The target is the UPF0751 protein DSY4013 from Desulfitobacterium hafniense.

Target sequence: MRIAIVGGQNHNQETYGKLLGKTGRVEIHFYDGIPKKHNKRNLEKLIKDVDLVIVILGACSHASMWDTKKAAKKCHKEVLFSRGIGISSIVKQIAGKLAYTA

Starting nanobody, numbered sequentially along the chain: EVQLVESGGGLVQPGGSLRLSCAASGFTFNSNLLIGWVRRAPGKGEELVAYLILLFGYTDYADSVKGRFTISADISKNTAYLQMNSLRVEDTAVYYCAKDDLYSRDGIDHWGQGTLVTVSS

Predicted structure:
């Protein structure tokens, strides 16, 4: 399962891998959520290739949040919003979606 | 038949204030609501000015309006607001209310008809 996390440039990728590795095979891609011209093109490509998008509120720029919602709708991808900036909170949302999504 | 109806636009001098309202019908404000204000000025693309997510009580603003604009909602009146203070000529635009459901897979976007705000001497 491939997941895009939008926002938070300095997330500990190793910690995500350790915590999520217990729940199954997950590949995480970070998008920094900073609005740049070339990032719009990359955002759509990223979203097309993932199964789930997570937007970190407060760490994702205003414009990038809006662009993410539009791109995900165009690519028919689900978006979850996380108010928690802590890794464990985000991991719990991902794990709940993976193990018990019905 | 979800409907969003904007009101409160008009002509105002620079430095003035306006309060925009977005009255919703066909659904009730609930914790899954994302509601936002988007503006379009002549010859420019759309700009998301502010948004509110009810579940978290989370608000955010475009840099161009931070400190001047405030988004809010009154669940009992099924209405969202945009308080616009210290208005500038560059705030002149048609302002649209837009809503989305945080967890809907269909990504249903609903827009109001817009209300014109003109900031001019």
């Amino acid at each position: 399962m491939r997941i895009a996390i939008v926002g938070g440039q300095n997330h500990n990728q190793e910690t995500y891998g350790k915590l999520l590795g217990k729940t199954g095979r997950v590949e995480i891609h970070f998008y920094d959520g900073i609005p740049k011209k070339h990032n719009k093109r990359n955002l759509e490509k990223l979203i097309k290739d993932v199964d789930l998008v997570i937007v970190i509120l407060g760490a994702c720029s205003h414009a990038s949040m809006w662009d993410t919602k539009k791109a995900a709708k165009k690519c028919h991808k689900e978006v979850l919003f996380s108010r928690g900036i802590g890794i464990s909170s985000i991991v719990k949302q991902i794990a709940g979606k993976l193990a018990y999504t019905a | 038949e979800v409907q969003l109806v904007e009101s409160g636009g008009g002509l105002v001098q620079p430095g003035g204030s306006l309060r925009l309202s977005c009255a919703a019908s066909g659904f009730t404000f609930n914790s899954n609501l994302l509601i936002g204000w988007v503006r379009r000025a002549p010859g420019k693309g759309e700009e998301l000015v502010a948004y509110l997510i009810l579940l978290f009580g989370y608000t955010d603003y475009a840099d161009s309006v931070k400190g001047r604009f405030t988004i809010s909602a009154d669940i009992s009146k099924n209405t969202a607001y945009l308080q616009m203070n210290s208005l500038r000529v560059e705030d002149t635009a048609v302002y649209y209310c837009a809503k989305d459901d945080l967890y809907s897979r269909d990504g249903i976007d609903h827009w109001g008809q817009g209300t014109l705000v003109t900031v001019s001497s």

Every structure and binding outcome described here is computed, not measured.

Gly57→Arg/Asp106→Gly yields a binder that is predicted to grip the target more firmly than the starting design. Position 57 in CDR2 makes no lasting contact either way. In CDR3, Asp106 grazes target Lys73, while Gly106 also brushes target Lys69, Ala72 and Lys77. Binder Ile108 now packs against target Trp66 and takes over from Gly107 in making a backbone hydrogen bond to Lys73, and binder Asp109 loses its salt bridge to that lysine. Glycine may let the loop settle differently, though neither substitution is tested alone. This variant becomes the current lead.

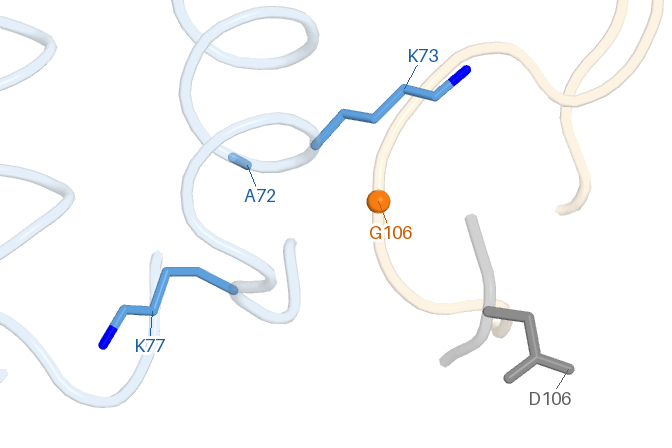
Asp106→Gly near target Ala72, Lys73 and Lys77, with the previous binder overlaid on the new pose, the old side chain gray, the new one orange and target residues blue. Dashes in these pictures mark polar contacts in a single prediction; the text goes by what most predictions agree on, which may be fewer bonds.

Variant Leu102→Ser/Gly107→Asp shows a predicted loss in affinity. In CDR3, Leu102 rests against target Phe81, which the small, polar serine hardly reaches, and binder Phe56 loses that ring too. Asp107 gains a salt bridge to target Lys73 and a backbone hydrogen bond to target Lys69. The new polar contacts apparently cannot make up for the lost hydrophobic packing, and the current lead stays.

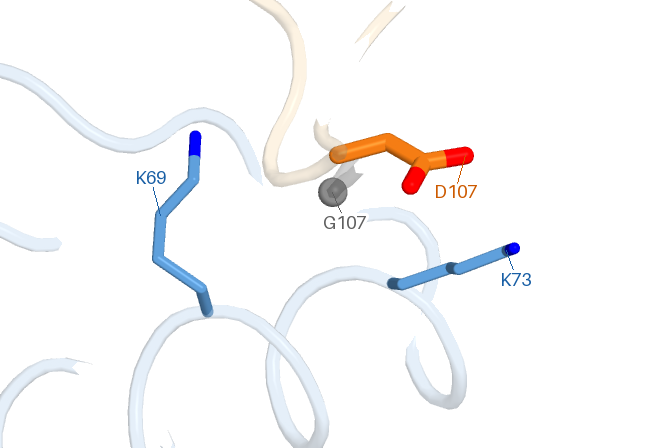
Gly107→Asp beside target Lys69 and Lys73.

Ala50→Tyr/Ile53→Trp/Asp100→Gln/Gly107→Val greatly weakens predicted binding and is dropped. In the current lead, Ile53 in CDR2 fits against target Leu57 and Phe81, and Asp100 in CDR3 forms a salt bridge with target Lys69. Framework Ala50 and CDR3 Gly107 only skim the target. The variant cannot be placed reliably, so crowding by the larger side chains and loss of the charge pair are both just possible explanations.

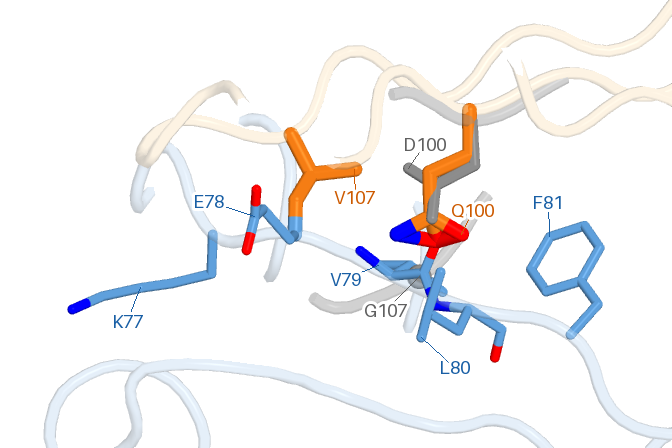
Gly107→Val and Asp100→Gln with target Lys77 through Phe81, the previous binder overlaid on the new pose.

Phe56→Tyr/Leu102→Ile yields a binder expected to grip the target about as firmly as the current lead. Tyr56 in CDR2 keeps the packing against target Leu57 and Arg83, but trades packing against target Phe81 for a hydrogen bond to its backbone. Ile102 covers Phe81 as leucine does. Elsewhere, binder Leu34 gains contact with the target helix, while binder Val38 and Ile108 lose target Trp66. Gains and losses seem to cancel, and the pair is not adopted.

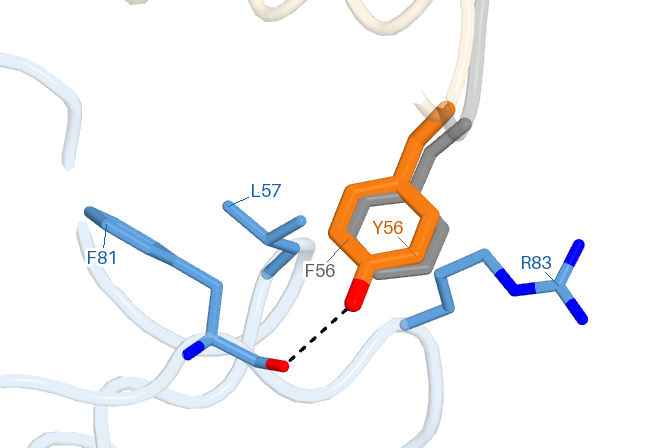
Phe56→Tyr among target Leu57, Phe81 and Arg83.

Variant Asp100→Ile/Gly106→Glu shows a large loss in computed affinity and is discarded. Isoleucine cannot form the salt bridge that Asp100 makes with target Lys69, and glutamate adds a side chain where Gly106 passes close to the target. Either could be responsible, and there is no dependable model of the complex to separate them.

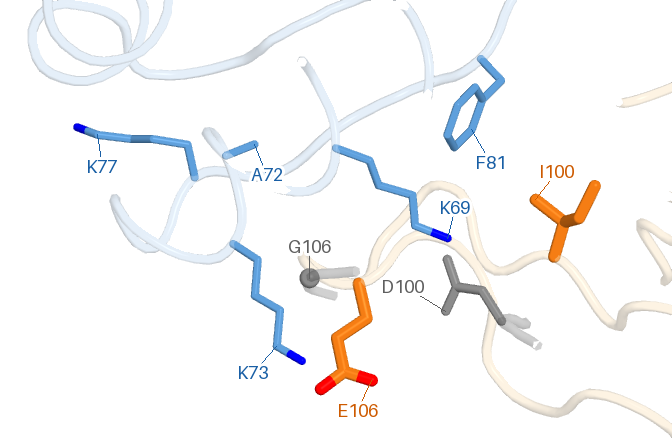
Gly106→Glu and Asp100→Ile with target Lys69, Ala72, Lys73, Lys77 and Phe81.

Gly106→Trp/Ile108→Phe leaves predicted binding essentially unchanged. Trp106 only grazes target Lys73 and His76, so this position can evidently hold a bulky residue without making much use of it. Phe108 lies against target Trp66 and Lys69, whereas Ile108 packs against Trp66 and hydrogen-bonds to Lys73 through its backbone. Binder Arg105 gains contact with target Glu78, but binder Val38 and Trp111 come away from Trp66. The current lead is retained.

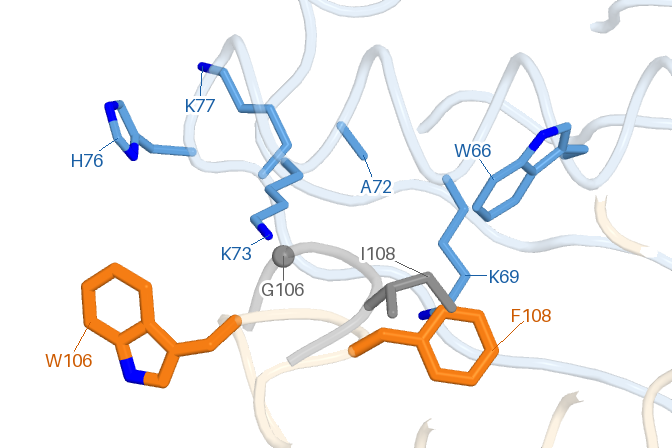
Ile108→Phe and Gly106→Trp with target residues including Trp66, Lys69, Lys73 and His76.

Ile53→Tyr/Tyr58→His yields a binder predicted to grip less firmly than the current lead, and it is set aside. Both original CDR2 residues press against target Leu57. Ile53 also meets target Phe81, and Tyr58 hydrogen-bonds to the backbone of target Gly58. The new binding mode is uncertain, but a larger residue at 53 and a shorter, more polar ring at 58 may fit this patch poorly.

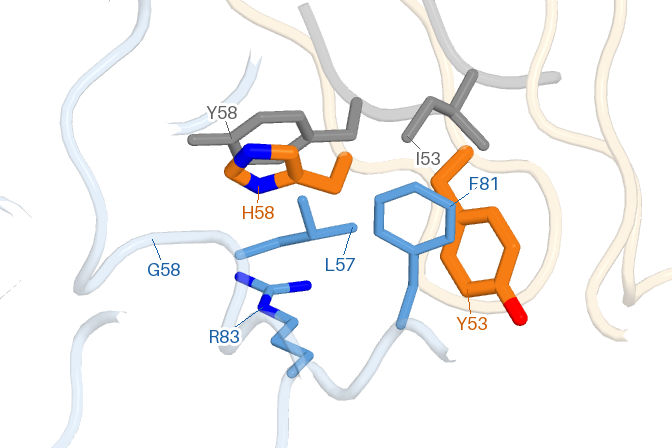
Tyr58→His and Ile53→Tyr with target Leu57, Gly58, Phe81 and Arg83.

Variant Arg105→Tyr/Gly106→Asp shows a modelled loss in affinity and is not kept. In the current lead these CDR3 residues touch the target only lightly, Arg105 along His76, Lys77 and Glu78, and Gly106 near several lysines. An acid might seem suited to those lysines, but the variant has no trustworthy pose, and the contacts do not explain the loss.

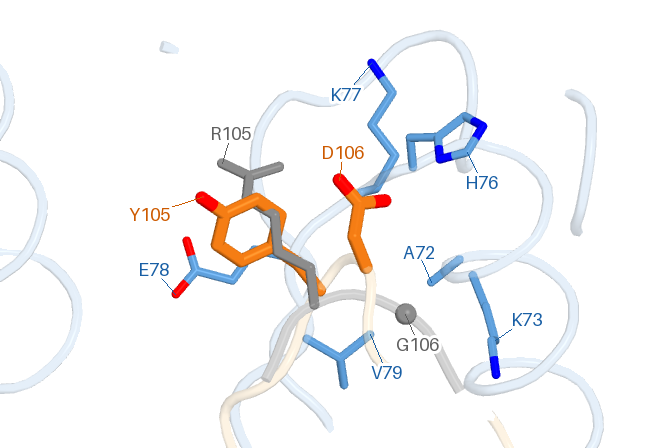
Arg105→Tyr and Gly106→Asp with target residues including Lys73, His76, Lys77 and Glu78.

Tyr58→Met/Arg105→Tyr sharply weakens predicted binding, so the current lead stands. Methionine lacks both the ring that Tyr58 lays against target Leu57 and Gly58 and a hydroxyl to offer the Gly58 backbone. That is a plausible cost, but the complex is not modelled with confidence, and Arg105→Tyr, shared with the previous variant, may also contribute.

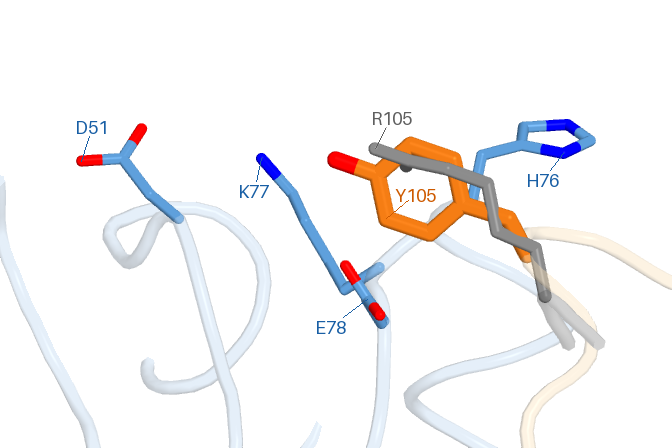
Arg105→Tyr with target Asp51, His76, Lys77 and Glu78.

Asp100→Tyr/Gly106→Tyr yields a binder expected to hold the target far less firmly than the current lead, and it is rejected. Once again the acid that pairs with target Lys69 is gone and no reliable pose emerges. Since an earlier variant tolerates tryptophan at binder position 106, the loss of Asp100 is the likelier cause, though it is not isolated.

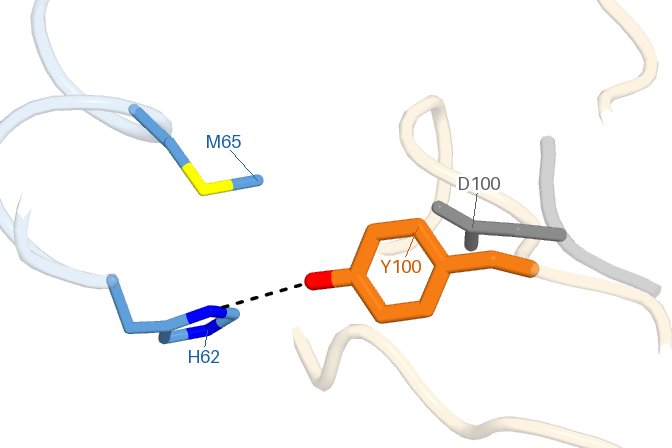
Asp100→Tyr with target His62 and Met65, the previous binder overlaid on the new pose.

Variant Leu34→Phe/Gly107→Arg shows a predicted gain in affinity. In CDR1, Leu34 packs only against target Phe81, while Phe34 also reaches target Met65 and Lys69, spanning strand and helix. Arg107 finds no stable partner, and binder Ile108 loses its backbone hydrogen bond to target Lys73. The contacts suggest that the larger ring fills the space better, although the substitutions are only tested together. Both pass into the current lead.

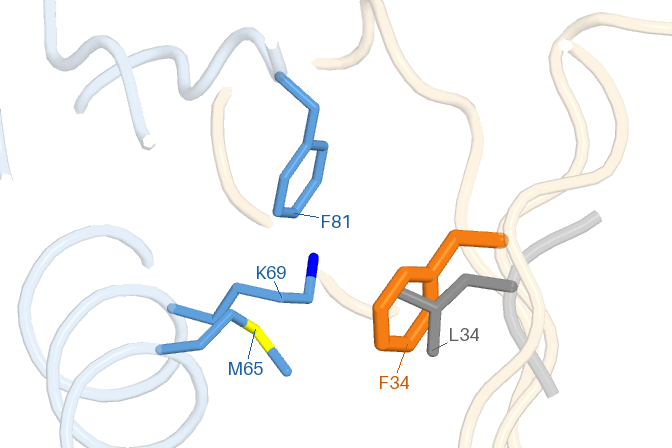
Leu34→Phe among target Met65, Lys69 and Phe81.

Phe34→Glu/Leu55→Tyr severely weakens computed binding and is not carried forward. Leu55 in CDR2 has no steady contact to lose, whereas Phe34 sits against target Met65, Lys69 and Phe81. The variant's placement is unclear, but a carboxylate in that largely nonpolar site would probably be costly, even with a lysine nearby.

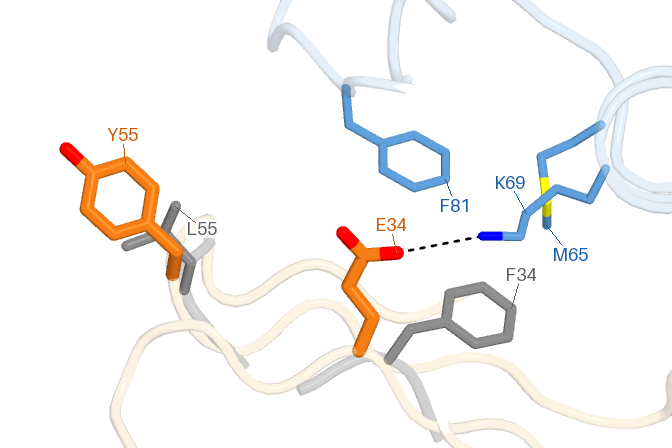
Phe34→Glu and Leu55→Tyr with target Met65, Lys69 and Phe81.

Phe56→Tyr/Ile108→Phe yields a binder predicted to grip far less firmly than the current lead, which stays in place. Before the change, Phe56 packs against target Leu57, Phe81 and Arg83, and Ile108 just brushes target Lys73. Afterwards there is no convincing pose. Each substitution appears in an earlier neutral variant, and the contacts do not account for this drop.

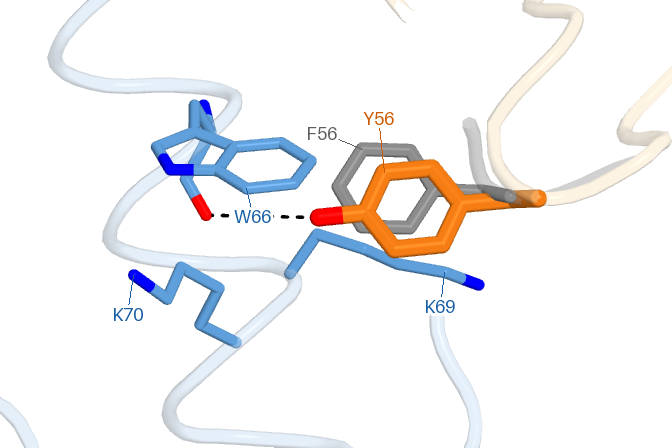
Phe56→Tyr with target Trp66, Lys69 and Lys70, the previous binder overlaid on the new pose.

Variant Tyr103→Asn/Ile108→Glu shows a gain in modelled affinity and becomes the current lead. In CDR3, Tyr103 packs against target Leu80, while Asn103 merely grazes target Glu78. Glu108 gives up the light touch of isoleucine on target Lys73 and has no persistent contact. Binder Phe34 newly reaches target Trp66, so the benefit may be indirect, as the substituted residues' own contacts do not explain it.

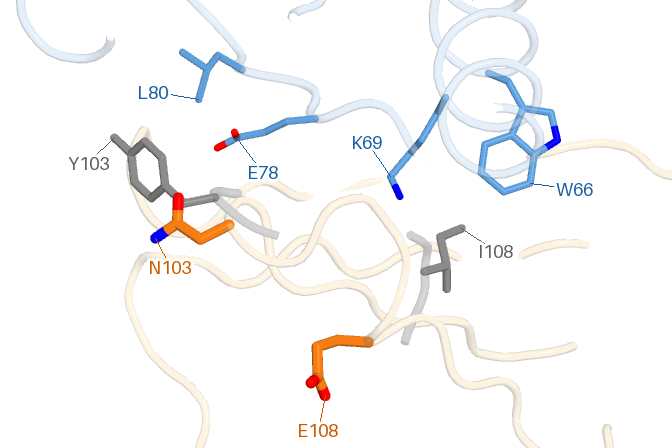
Tyr103→Asn and Ile108→Glu with target Trp66, Lys69, Glu78 and Leu80.

Phe56→Tyr/Leu102→Ile/Arg107→Gly/Glu108→Phe slightly strengthens predicted binding, and all four substitutions are kept. Tyr56 retains the packing against target Leu57, Phe81 and Arg83 and adds a hydrogen bond to the Phe81 backbone, while Ile102 preserves contact with Phe81. Where Arg107 and Glu108 scarcely engage, Gly107 hydrogen-bonds through its backbone to target Lys69, and Phe108 packs against target Trp66 and Lys69. In exchange, binder Phe34, Val38 and Glu46 lose contacts with Trp66. Tyr56 and Phe108 fare badly together in an earlier variant, so their effect seems to depend on binder positions 102, 103 and 107, which differ here.

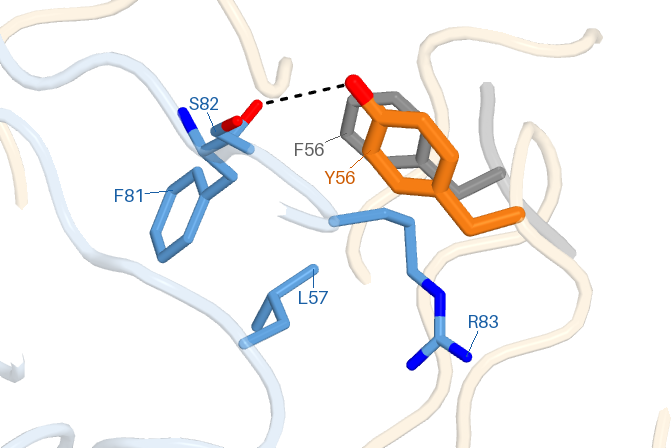
Phe56→Tyr among target Leu57, Phe81, Ser82 and Arg83.

Tyr58→Trp/Gly106→Asp yields a binder expected to grip much less firmly than the current lead, and it is dropped. Tryptophan may be too large to reproduce the fit of Tyr58 against target Leu57 and the Gly58 backbone. Aspartate restores the starting residue where Gly106 skims target Lys73 and its neighbours. With no credible pose, either substitution could be to blame.

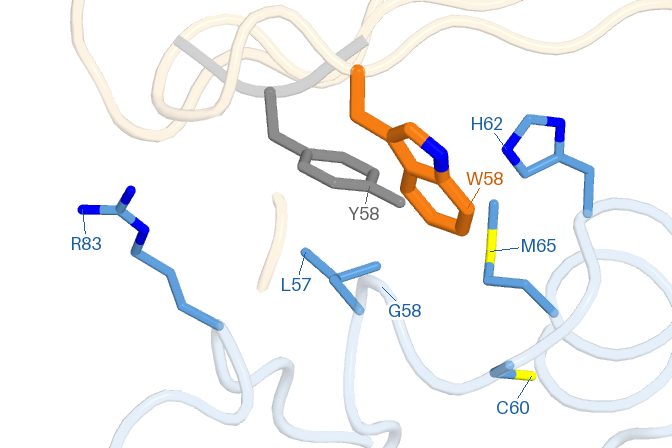
Tyr58→Trp with target residues including Leu57, Gly58, His62 and Met65.

The best design overall carries Leu34→Phe/Phe56→Tyr/Gly57→Arg/Leu102→Ile/Tyr103→Asn/Asp106→Gly/Ile108→Phe. It is predicted to bind far better than the starting design, with moderate confidence in the modelled interface.

Final sequence: EVQLVESGGGLVQPGGSLRLSCAASGFTFNSNLFIGWVRRAPGKGEELVAYLILLYRYTDYADSVKGRFTISADISKNTAYLQMNSLRVEDTAVYYCAKDDINSRGGFDHWGQGTLVTVSS

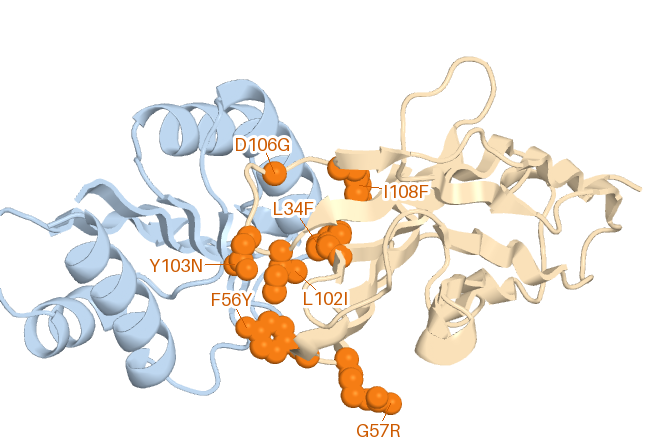
The whole final complex, with the target pale blue, the binder pale orange and side chains that differ from the start as orange spheres.

The predictions favor hydrophobic and aromatic cover over target Leu57, Met65 and Phe81. On the binder, that means phenylalanine at 34, isoleucine at 53, an aromatic ring at 56, leucine or isoleucine at 102, and tyrosine at 58, which also hydrogen-bonds to the target backbone. Along the target helix, binder Leu48, Tyr51 and Asp60 surround target His62, though they are never varied, and binder Asp100 supplies the acid for target Lys69. In CDR3, the best predicted arrangement has glycines at 106 and 107, backbone hydrogen bonds from Ser104, Arg105 and Gly107, and Phe108 against target Trp66, a choice that appears to depend on the rest of the loop.

The predictions disfavor every variant that replaces binder Asp100 or Tyr58 or introduces an acid at 106, as well as those with a large ring at 53, glutamate at 34 or serine at 102. Because these substitutions all come with others, they are patterns and not isolated effects. Despite the target's many lysines, the models give little reason to pursue extra salt bridges at the expense of packing around target Phe81.